Designing a minibinder against N-acetylmuramoyl-L-alanine amidase

The target is an N-acetylmuramoyl-L-alanine amidase from Gammaproteobacteria: MVIMKTCALVIGHKKNSPGAVNPTDGLSEFVFNEELAKAIESRVRGVFVQRVYRRTYSSLPEDINELEPNFIVSLHCNAFNRSATGTEVLYYHRSKTGKKIAEVLQNKLVDALGLTDRGIKAKSSEDRGGYLLKKTDAPCLIAEPFFIDNDDDLLTAQRHMGALIDAYTLAIEEMAECFA

The starting minibinder is: MTEEEKVADRMVAIIKKIADGTQTDDDIKLLEEYVNKYLGDKPPDSANELMDAAFKVGRLLLGEGEVEKLILEVS

A model of the two together, with the target as the first chain:
């Protein structure tokens, strides 16, 4: 019997607190990632993708765990000083499976965007994002494919939106193969 | 209000701006200066790393409980 795997596809932040914003055109992390999530969800084959919206950050791990997903991809955008650039994926430092699937996603995102490969980053519960990474039962990734506050990064992501959607789609299909 | 408490308040305000994407270059420079003053050395290369370092300073200045509340608020 083939049991279809489930991916919780989590949209970072929320409509009324939308995360990082591009200072030039006002595009927010939430707006960008909600549209991205919808596109990914419509294209993934062989994996049940469950799109997840945040109620509160403190309740988010519990809400995800109730879905009992095999793995979790949280969609974010990075930000810093308008000049920082590149792609990174965060995973929980104690998760061997999280590290493995973070490598799958990172490689595809770097290939899709052609931005600086910042590598995958191990995070602890004391780090930003660590609460989500630690408190979820399934392996969880936080994806930061580009710096939304860097106009060049944002332009690159927009010009290569099709490739970005494909990278997430193919990564999710490949990551599902890591689970029995 | 102690000098450490004033520094902590300013750091918390900047952390909230970074979380909302409303920080200025001066905010980033100031937070980097505080982090360097209390921890020293390696400059962060993203907002996540700067905030992680700022949380370490916050634990020194405010204690673990206050920082845990802040993390949940700004994440």
């Amino acid at each position: 019997m083939v049991i279809m795997k489930t991916c919780a596809l989590v949209i970072g932040h929320k409509k009324n607190s939308p995360g990082a914003v591009n200072p030039t055109d006002g595009l927010s992390e939430f707006v960008f990632n909600e549209e991205l999530a919808k596109a990914i969800e419509s294209r993934v084959r062989g994996v049940f993708v469950q799109r997840v919206y945040r109620r509160t950050y403190s309740s988010l791990p519990e809400d995800i765990n109730e879905l009992e997903p095999n793995f979790i991809v949280s969609l974010h955008c990075n930000a810093f000083n308008r000049s920082a650039t590149g792609t990174e994926v965060l995973y929980y430092h104690r998760s061997k499976t999280g590290k493995k699937i973070a490598e799958v996603l990172q490689n595809k995102l770097v290939d899709a965007l052609g931005l600086t490969d910042r590598g995958i980053k191990a995070k602890s519960s004391e780090d930003r994002g660590g609460y989500l990474l630690k408190k979820t039962d399934a392996p969880c990734l936080i994806a930061e494919p580009f710096f939304i506050d860097n106009d060049d990064d944002l332009l690159t992501a927009q010009r290569h939106m099709g490739a970005l959607i494909d990278a997430y789609t193919l990564a999710i299909e490949e990551m599902a193969e890591c689970f029995a | 209000m102690t000098e450490e408490e004033k520094v902590a308040d300013r750091m918390v305000a900047i952390i909230k701006k970074i979380a909302d994407g409303t920080q200025t270059d001066d905010d980033i420079k100031l937070l980097e200066e505080y982090v360097n003053k209390y921890l020293g050395d390696k400059p962060p290369d993203s907002a996540n790393e700067l905030m992680d370092a700022a949380f370490k300073v916050g634990r020194l200045l405010l204690g673990e409980g206050e920082v845990e509340k802040l993390i949940l608020e700004v994440s």

All structures and binding outcomes here are computed predictions, and experiments might show something different.

Step 1. With I28L, predicted binding comes out much stronger than for the starting design. In the binder's second helix, isoleucine rests against target loop residue F80, whereas leucine lies against the neighboring N81. Leucine branches farther from the backbone and generally suits a helix better, which may help. The contacts alone do not explain so large a gain, especially as binder E49 now approaches the like charge of target E88. This design becomes the baseline.

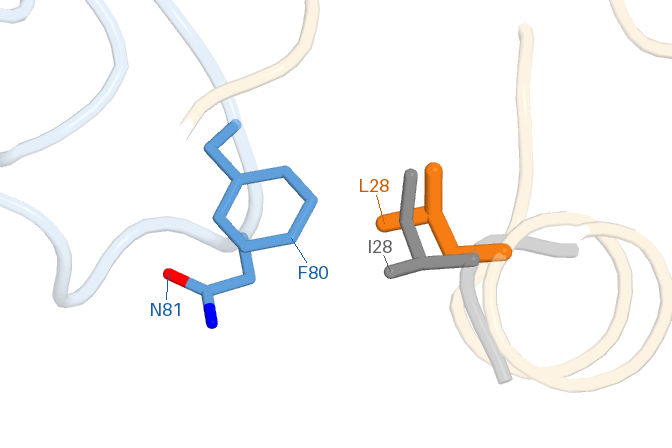
I28L beside target F80 and N81, with the old side chain in gray, the new one in orange and target residues in blue. In every panel, a dashed line is a polar contact in that particular model; the description keeps to bonds found in a majority of the models.

Step 2. The binder bearing A47L is predicted to outperform the baseline. Alanine, in the binder's third helix, touches target F80 and forms a backbone hydrogen bond with target A79. Leucine keeps these interactions and also presses against A79. Covering more of this nonpolar loop surface probably accounts for the gain, even though binder L28 loses contact with target N81. The edit is carried forward.

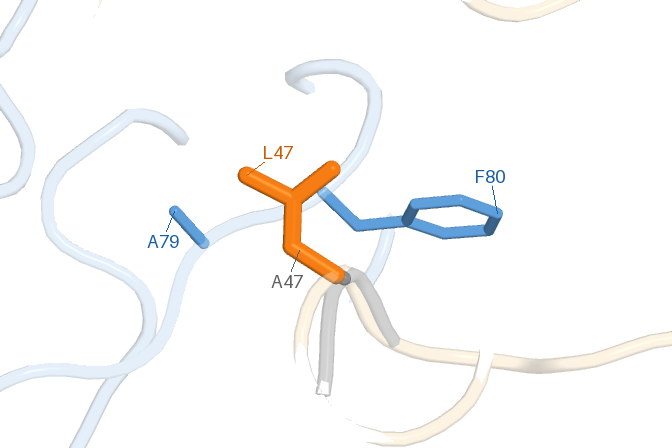
A47L with target A79 and F80.

Step 3. There is reason to expect that L47D makes binding to the target much weaker. Leucine lies against target A79 and F80, but the aspartate variant cannot be placed reliably on the target, so its contacts are unknown. Plausibly, the short side chain holds a charge against nonpolar surface, where it would shed water without finding a partner. The baseline keeps L47.

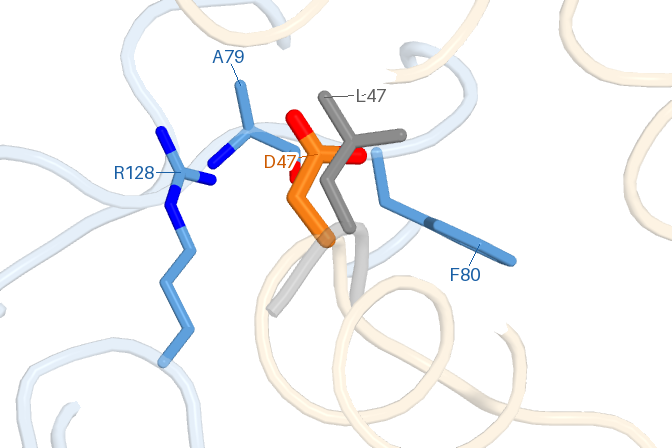
L47D with target A79, F80 and R128.

Step 4. For the D45T+M51F variant, the computed strength of binding grows. At binder loop position 45, the backbone hydrogen bond to target R118 remains, while aspartate's salt bridge to that arginine gives way to a hydrogen bond from threonine. In the third helix, phenylalanine replaces methionine against target R128, and its flat ring may suit the arginine's flat guanidinium group. The edits arrive together, so neither can claim the credit. Both enter the baseline.

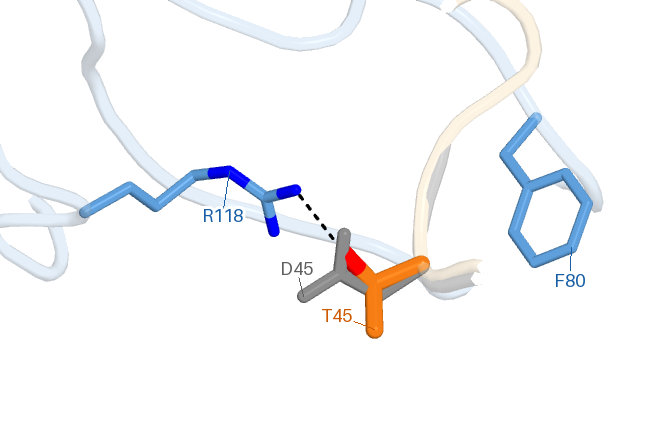
D45T with target F80 and R118.

Step 5. Predicted affinity for the target after L47A+L72N: greatly reduced. Alanine retains the backbone bond to target A79 but gives up leucine's packing against A79 and F80. In the binder's fourth helix, L72 lies against target Y57, S58 and Y131, whereas the polar asparagine only grazes Y57. Thinning both nonpolar patches probably costs more than a new contact between binder L50 and target F80 returns. Step 2 suggests that position 47 bears part of the loss. Neither edit is kept.

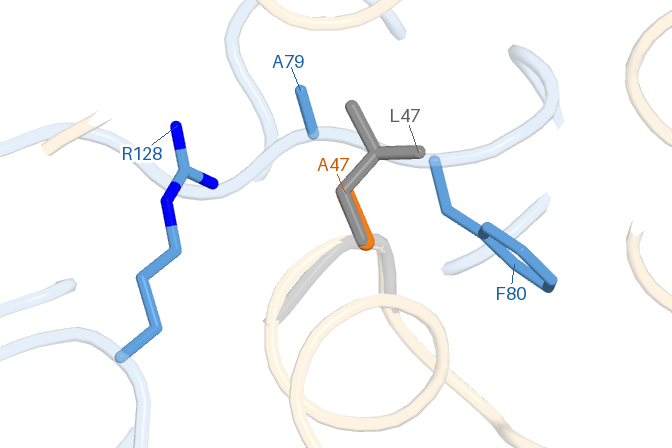
L47A with target A79, F80 and R128.

Step 6. With T45D+L47E, modelled binding comes out about equal to the baseline. Aspartate restores the salt bridge to target R118. Glutamate keeps the backbone bond and packing at target A79, leaves F80, and forms a salt bridge with target R128. Meanwhile binder L50 meets target F80, and binder L72 leaves target S58. The contrast with step 3 suggests that a charge is tolerable at position 47 if it can reach a partner, although the paired edits could be offsetting each other. The baseline stands.

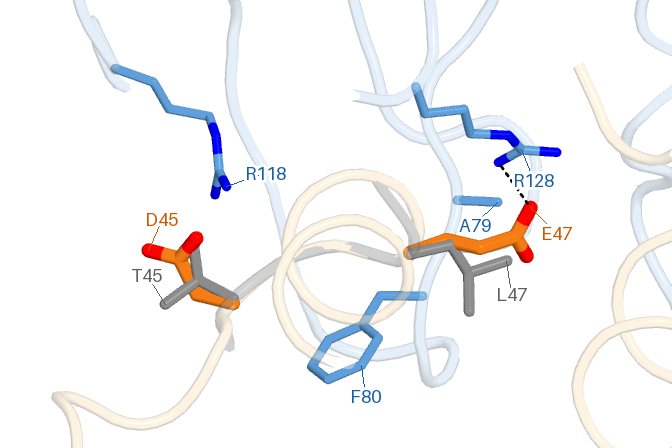
T45D+L47E with target A79, F80, R118 and R128.

Step 7. The binder bearing L72A is predicted to underperform the baseline. Leucine spans the target's helical residues Y57, S58 and Y131, while alanine makes only glancing contact with Y57. This edit isolates position 72, and, in agreement with step 5, suggests that the tyrosines need a sizeable nonpolar partner. L72 stays.

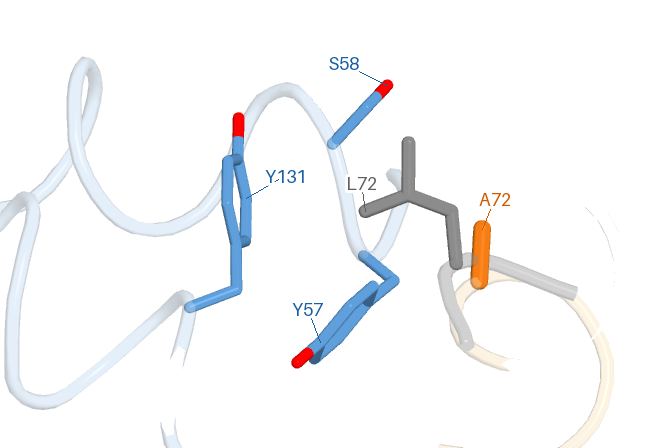
L72A with target Y57, S58 and Y131.

Step 8. There is reason to expect that D25E+F55M makes binding far weaker. Binder D25 forms a salt bridge with target R82, and binder F55 leans on target R128, but neither replacement holds a lasting contact. Binder V74 also loses its backbone bond to R128 and binder L72 leaves target S58, while binder L50 gains target F80. Preserving charge or hydrophobicity seems insufficient when length and shape change, though the loss cannot be assigned to either edit. Both are dropped.

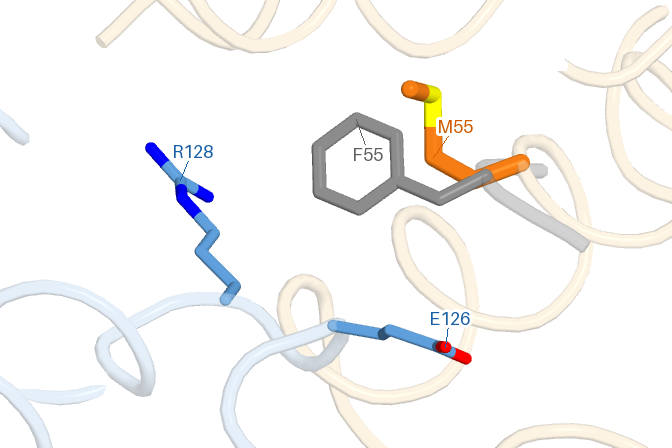
F55M with target E126 and R128.

Step 9. For the T45V variant, the predicted strength of binding shrinks. Valine resembles threonine in shape but has a methyl group in place of the hydroxyl. The backbone bond to target R118 survives and the side-chain hydrogen bond disappears, as does the contact of binder L72 with target S58. Since threonine and aspartate both offer R118 an oxygen, a hydrogen-bond acceptor appears useful here. The baseline keeps T45.

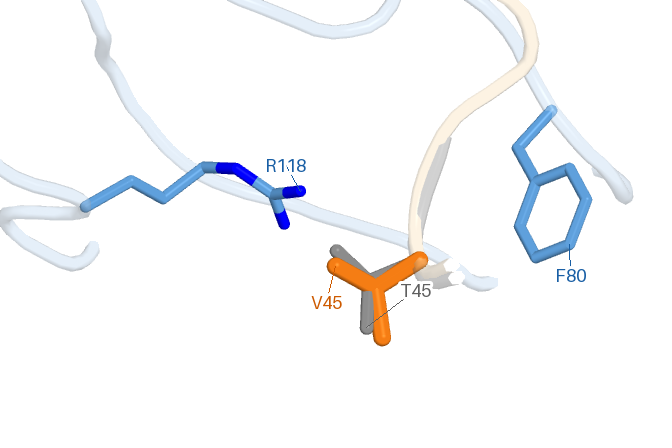
T45V with target F80 and R118.

Step 10. Computed affinity for the target after E32T+S75K: sharply reduced. Binder E32, in the second helix, reaches target F80, whereas the shorter threonine has no consistent partner. At the binder's C-terminus, lysine keeps serine's contact with target Y57, but its backbone hydrogen bond switches from target R54 to R128. Binder V74 loses its own bond to R128, and binder L72 leaves Y57. Either the rearranged tail or the change beside F80 could be responsible. The baseline is unchanged.

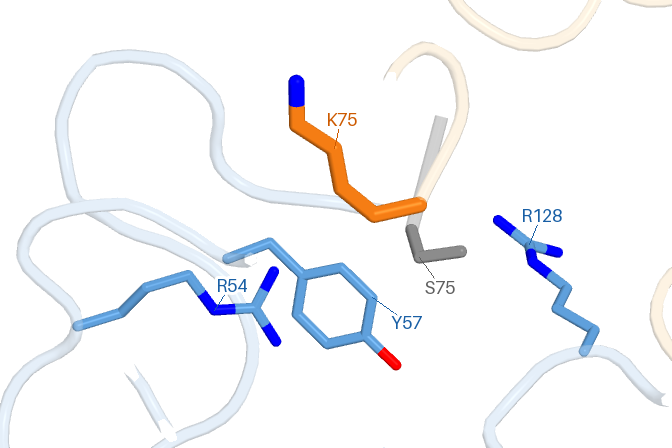
S75K with target R54, Y57 and R128.

Step 11. With Q23P, predicted binding comes out stronger than for the baseline. Glutamine in this binder loop has no stable target contact, and proline only brushes target F80. The larger change is nearby, where binder D20 now rests against target S17 and hydrogen-bonds to it and to the backbone of target G19. Proline restricts backbone motion, so it may act indirectly by holding the loop in a shape that presents D20. The edit joins the baseline.

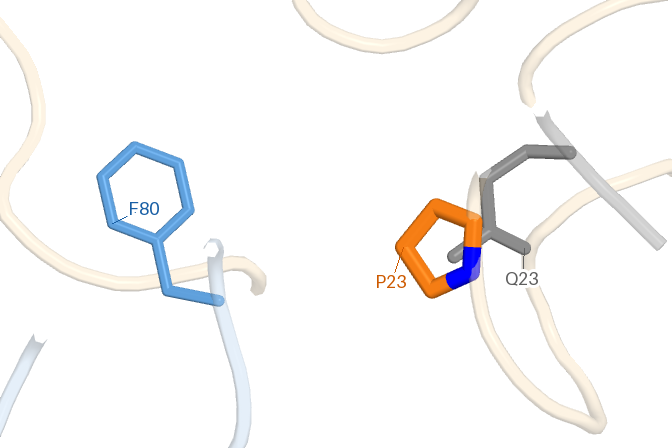
Q23P with target F80.

Step 12. The binder bearing G21I+D52W is predicted to underperform the baseline by a wide margin. Binder G21 makes backbone hydrogen bonds with target G19 and V21. Binder D52, in the third helix, pairs with target K123 and bonds to the backbone of target R128, despite lying against the like-charged D127. The variant has no dependable bound arrangement to inspect. Isoleucine may distort the glycine loop, and tryptophan may crowd a polar site while removing its salt bridge. Neither edit is retained.

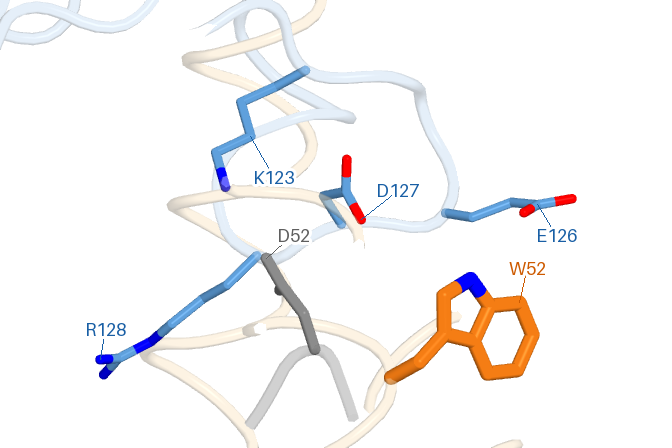
D52W, laid onto the earlier design's pose, with target K123, E126, D127 and R128.

Step 13. There is reason to expect that L50V makes binding much weaker. Leucine, in the binder's third helix, only skims target F80, and valine actually contacts it more fully. However, binder D20 loses its hold on target S17 and G19. A shorter, beta-branched residue may alter the binder's own packing and displace that loop, so a closer local contact need not improve the whole interface. L50 stays.

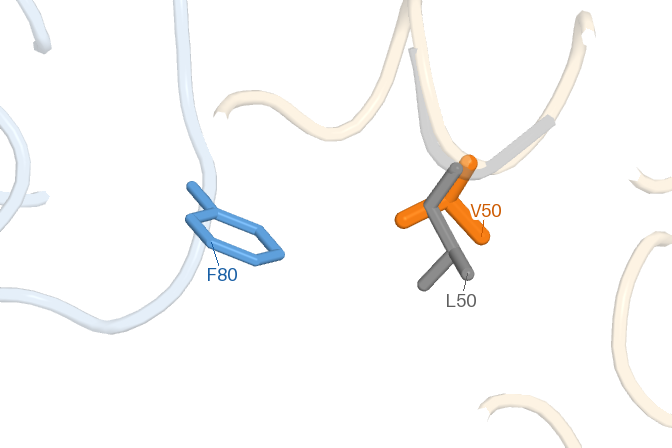
L50V with target F80.

Step 14. For the A19L variant, the modelled strength of binding shrinks greatly. Alanine, in the binder's first helix, lightly touches target G19 and R128, while leucine finds no persistent contact. Binder D20 again loses target S17 and G19. The added bulk may not fit here without pushing the adjoining loop away. The baseline keeps A19.

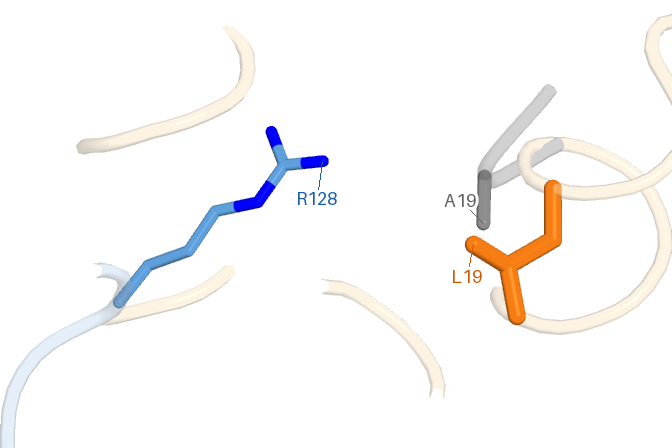
A19L with target R128.

Step 15. Expected affinity for the target after D52W+R59K: greatly reduced. In the baseline, binder D52 engages target K123 and the R128 backbone, while binder R59 lies along target E126 and hydrogen-bonds to its backbone. The variant's placement is too uncertain to assign contacts. D52W is the likelier cause because it also appears in step 12, but it is never tested alone. Both edits are discarded.

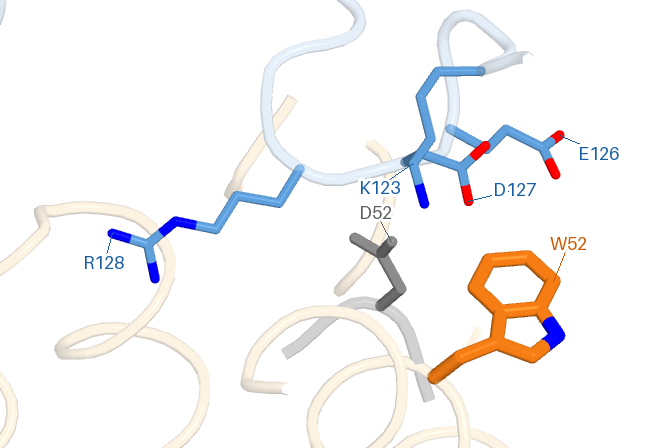
D52W with target K123, E126, D127 and R128.

The best design overall comes from step 11, carries Q23P+I28L+D45T+A47L+M51F, and is predicted to bind far more strongly than the start: MTEEEKVADRMVAIIKKIADGTPTDDDLKLLEEYVNKYLGDKPPTSLNELFDAAFKVGRLLLGEGEVEKLILEVS

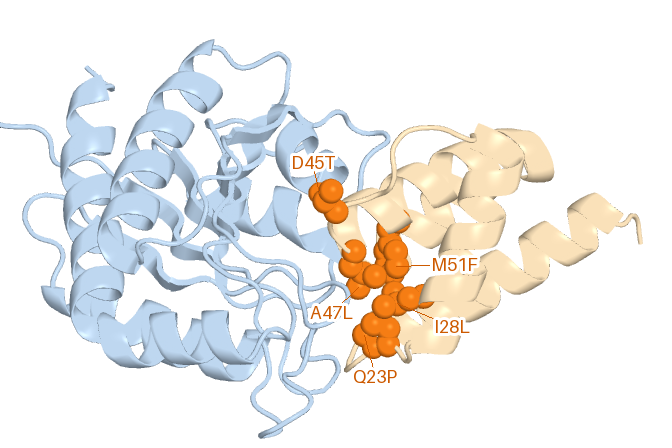
The final complex, with the target in pale blue, the binder in pale orange and side chains that differ from the start as orange spheres.

The predictions favor a binder that covers the target's nonpolar patches with leucine: binder L28 and L47 at the target loop from A79 to N81, and binder L72 at target Y57 and Y131. Around target R128, the favored design places aromatic rings at binder positions 51 and 55, with polar support from binder N48, D52 and R59 and the backbone of V74. Binder position 45 appears to need an oxygen for target R118. The predictions also favor a small residue at binder position 19, proline at 23 and leucine at 50, which seem to keep the loop bearing binder D20 and G21 against target S17, G19 and V21.

They disfavor aspartate at binder position 47, alanine at 72, valine at 45 or 50, and leucine at 19. On the less direct evidence of paired edits, they also argue against tryptophan at 52, and for caution in replacing binder G21, D25, E32, F55 or S75.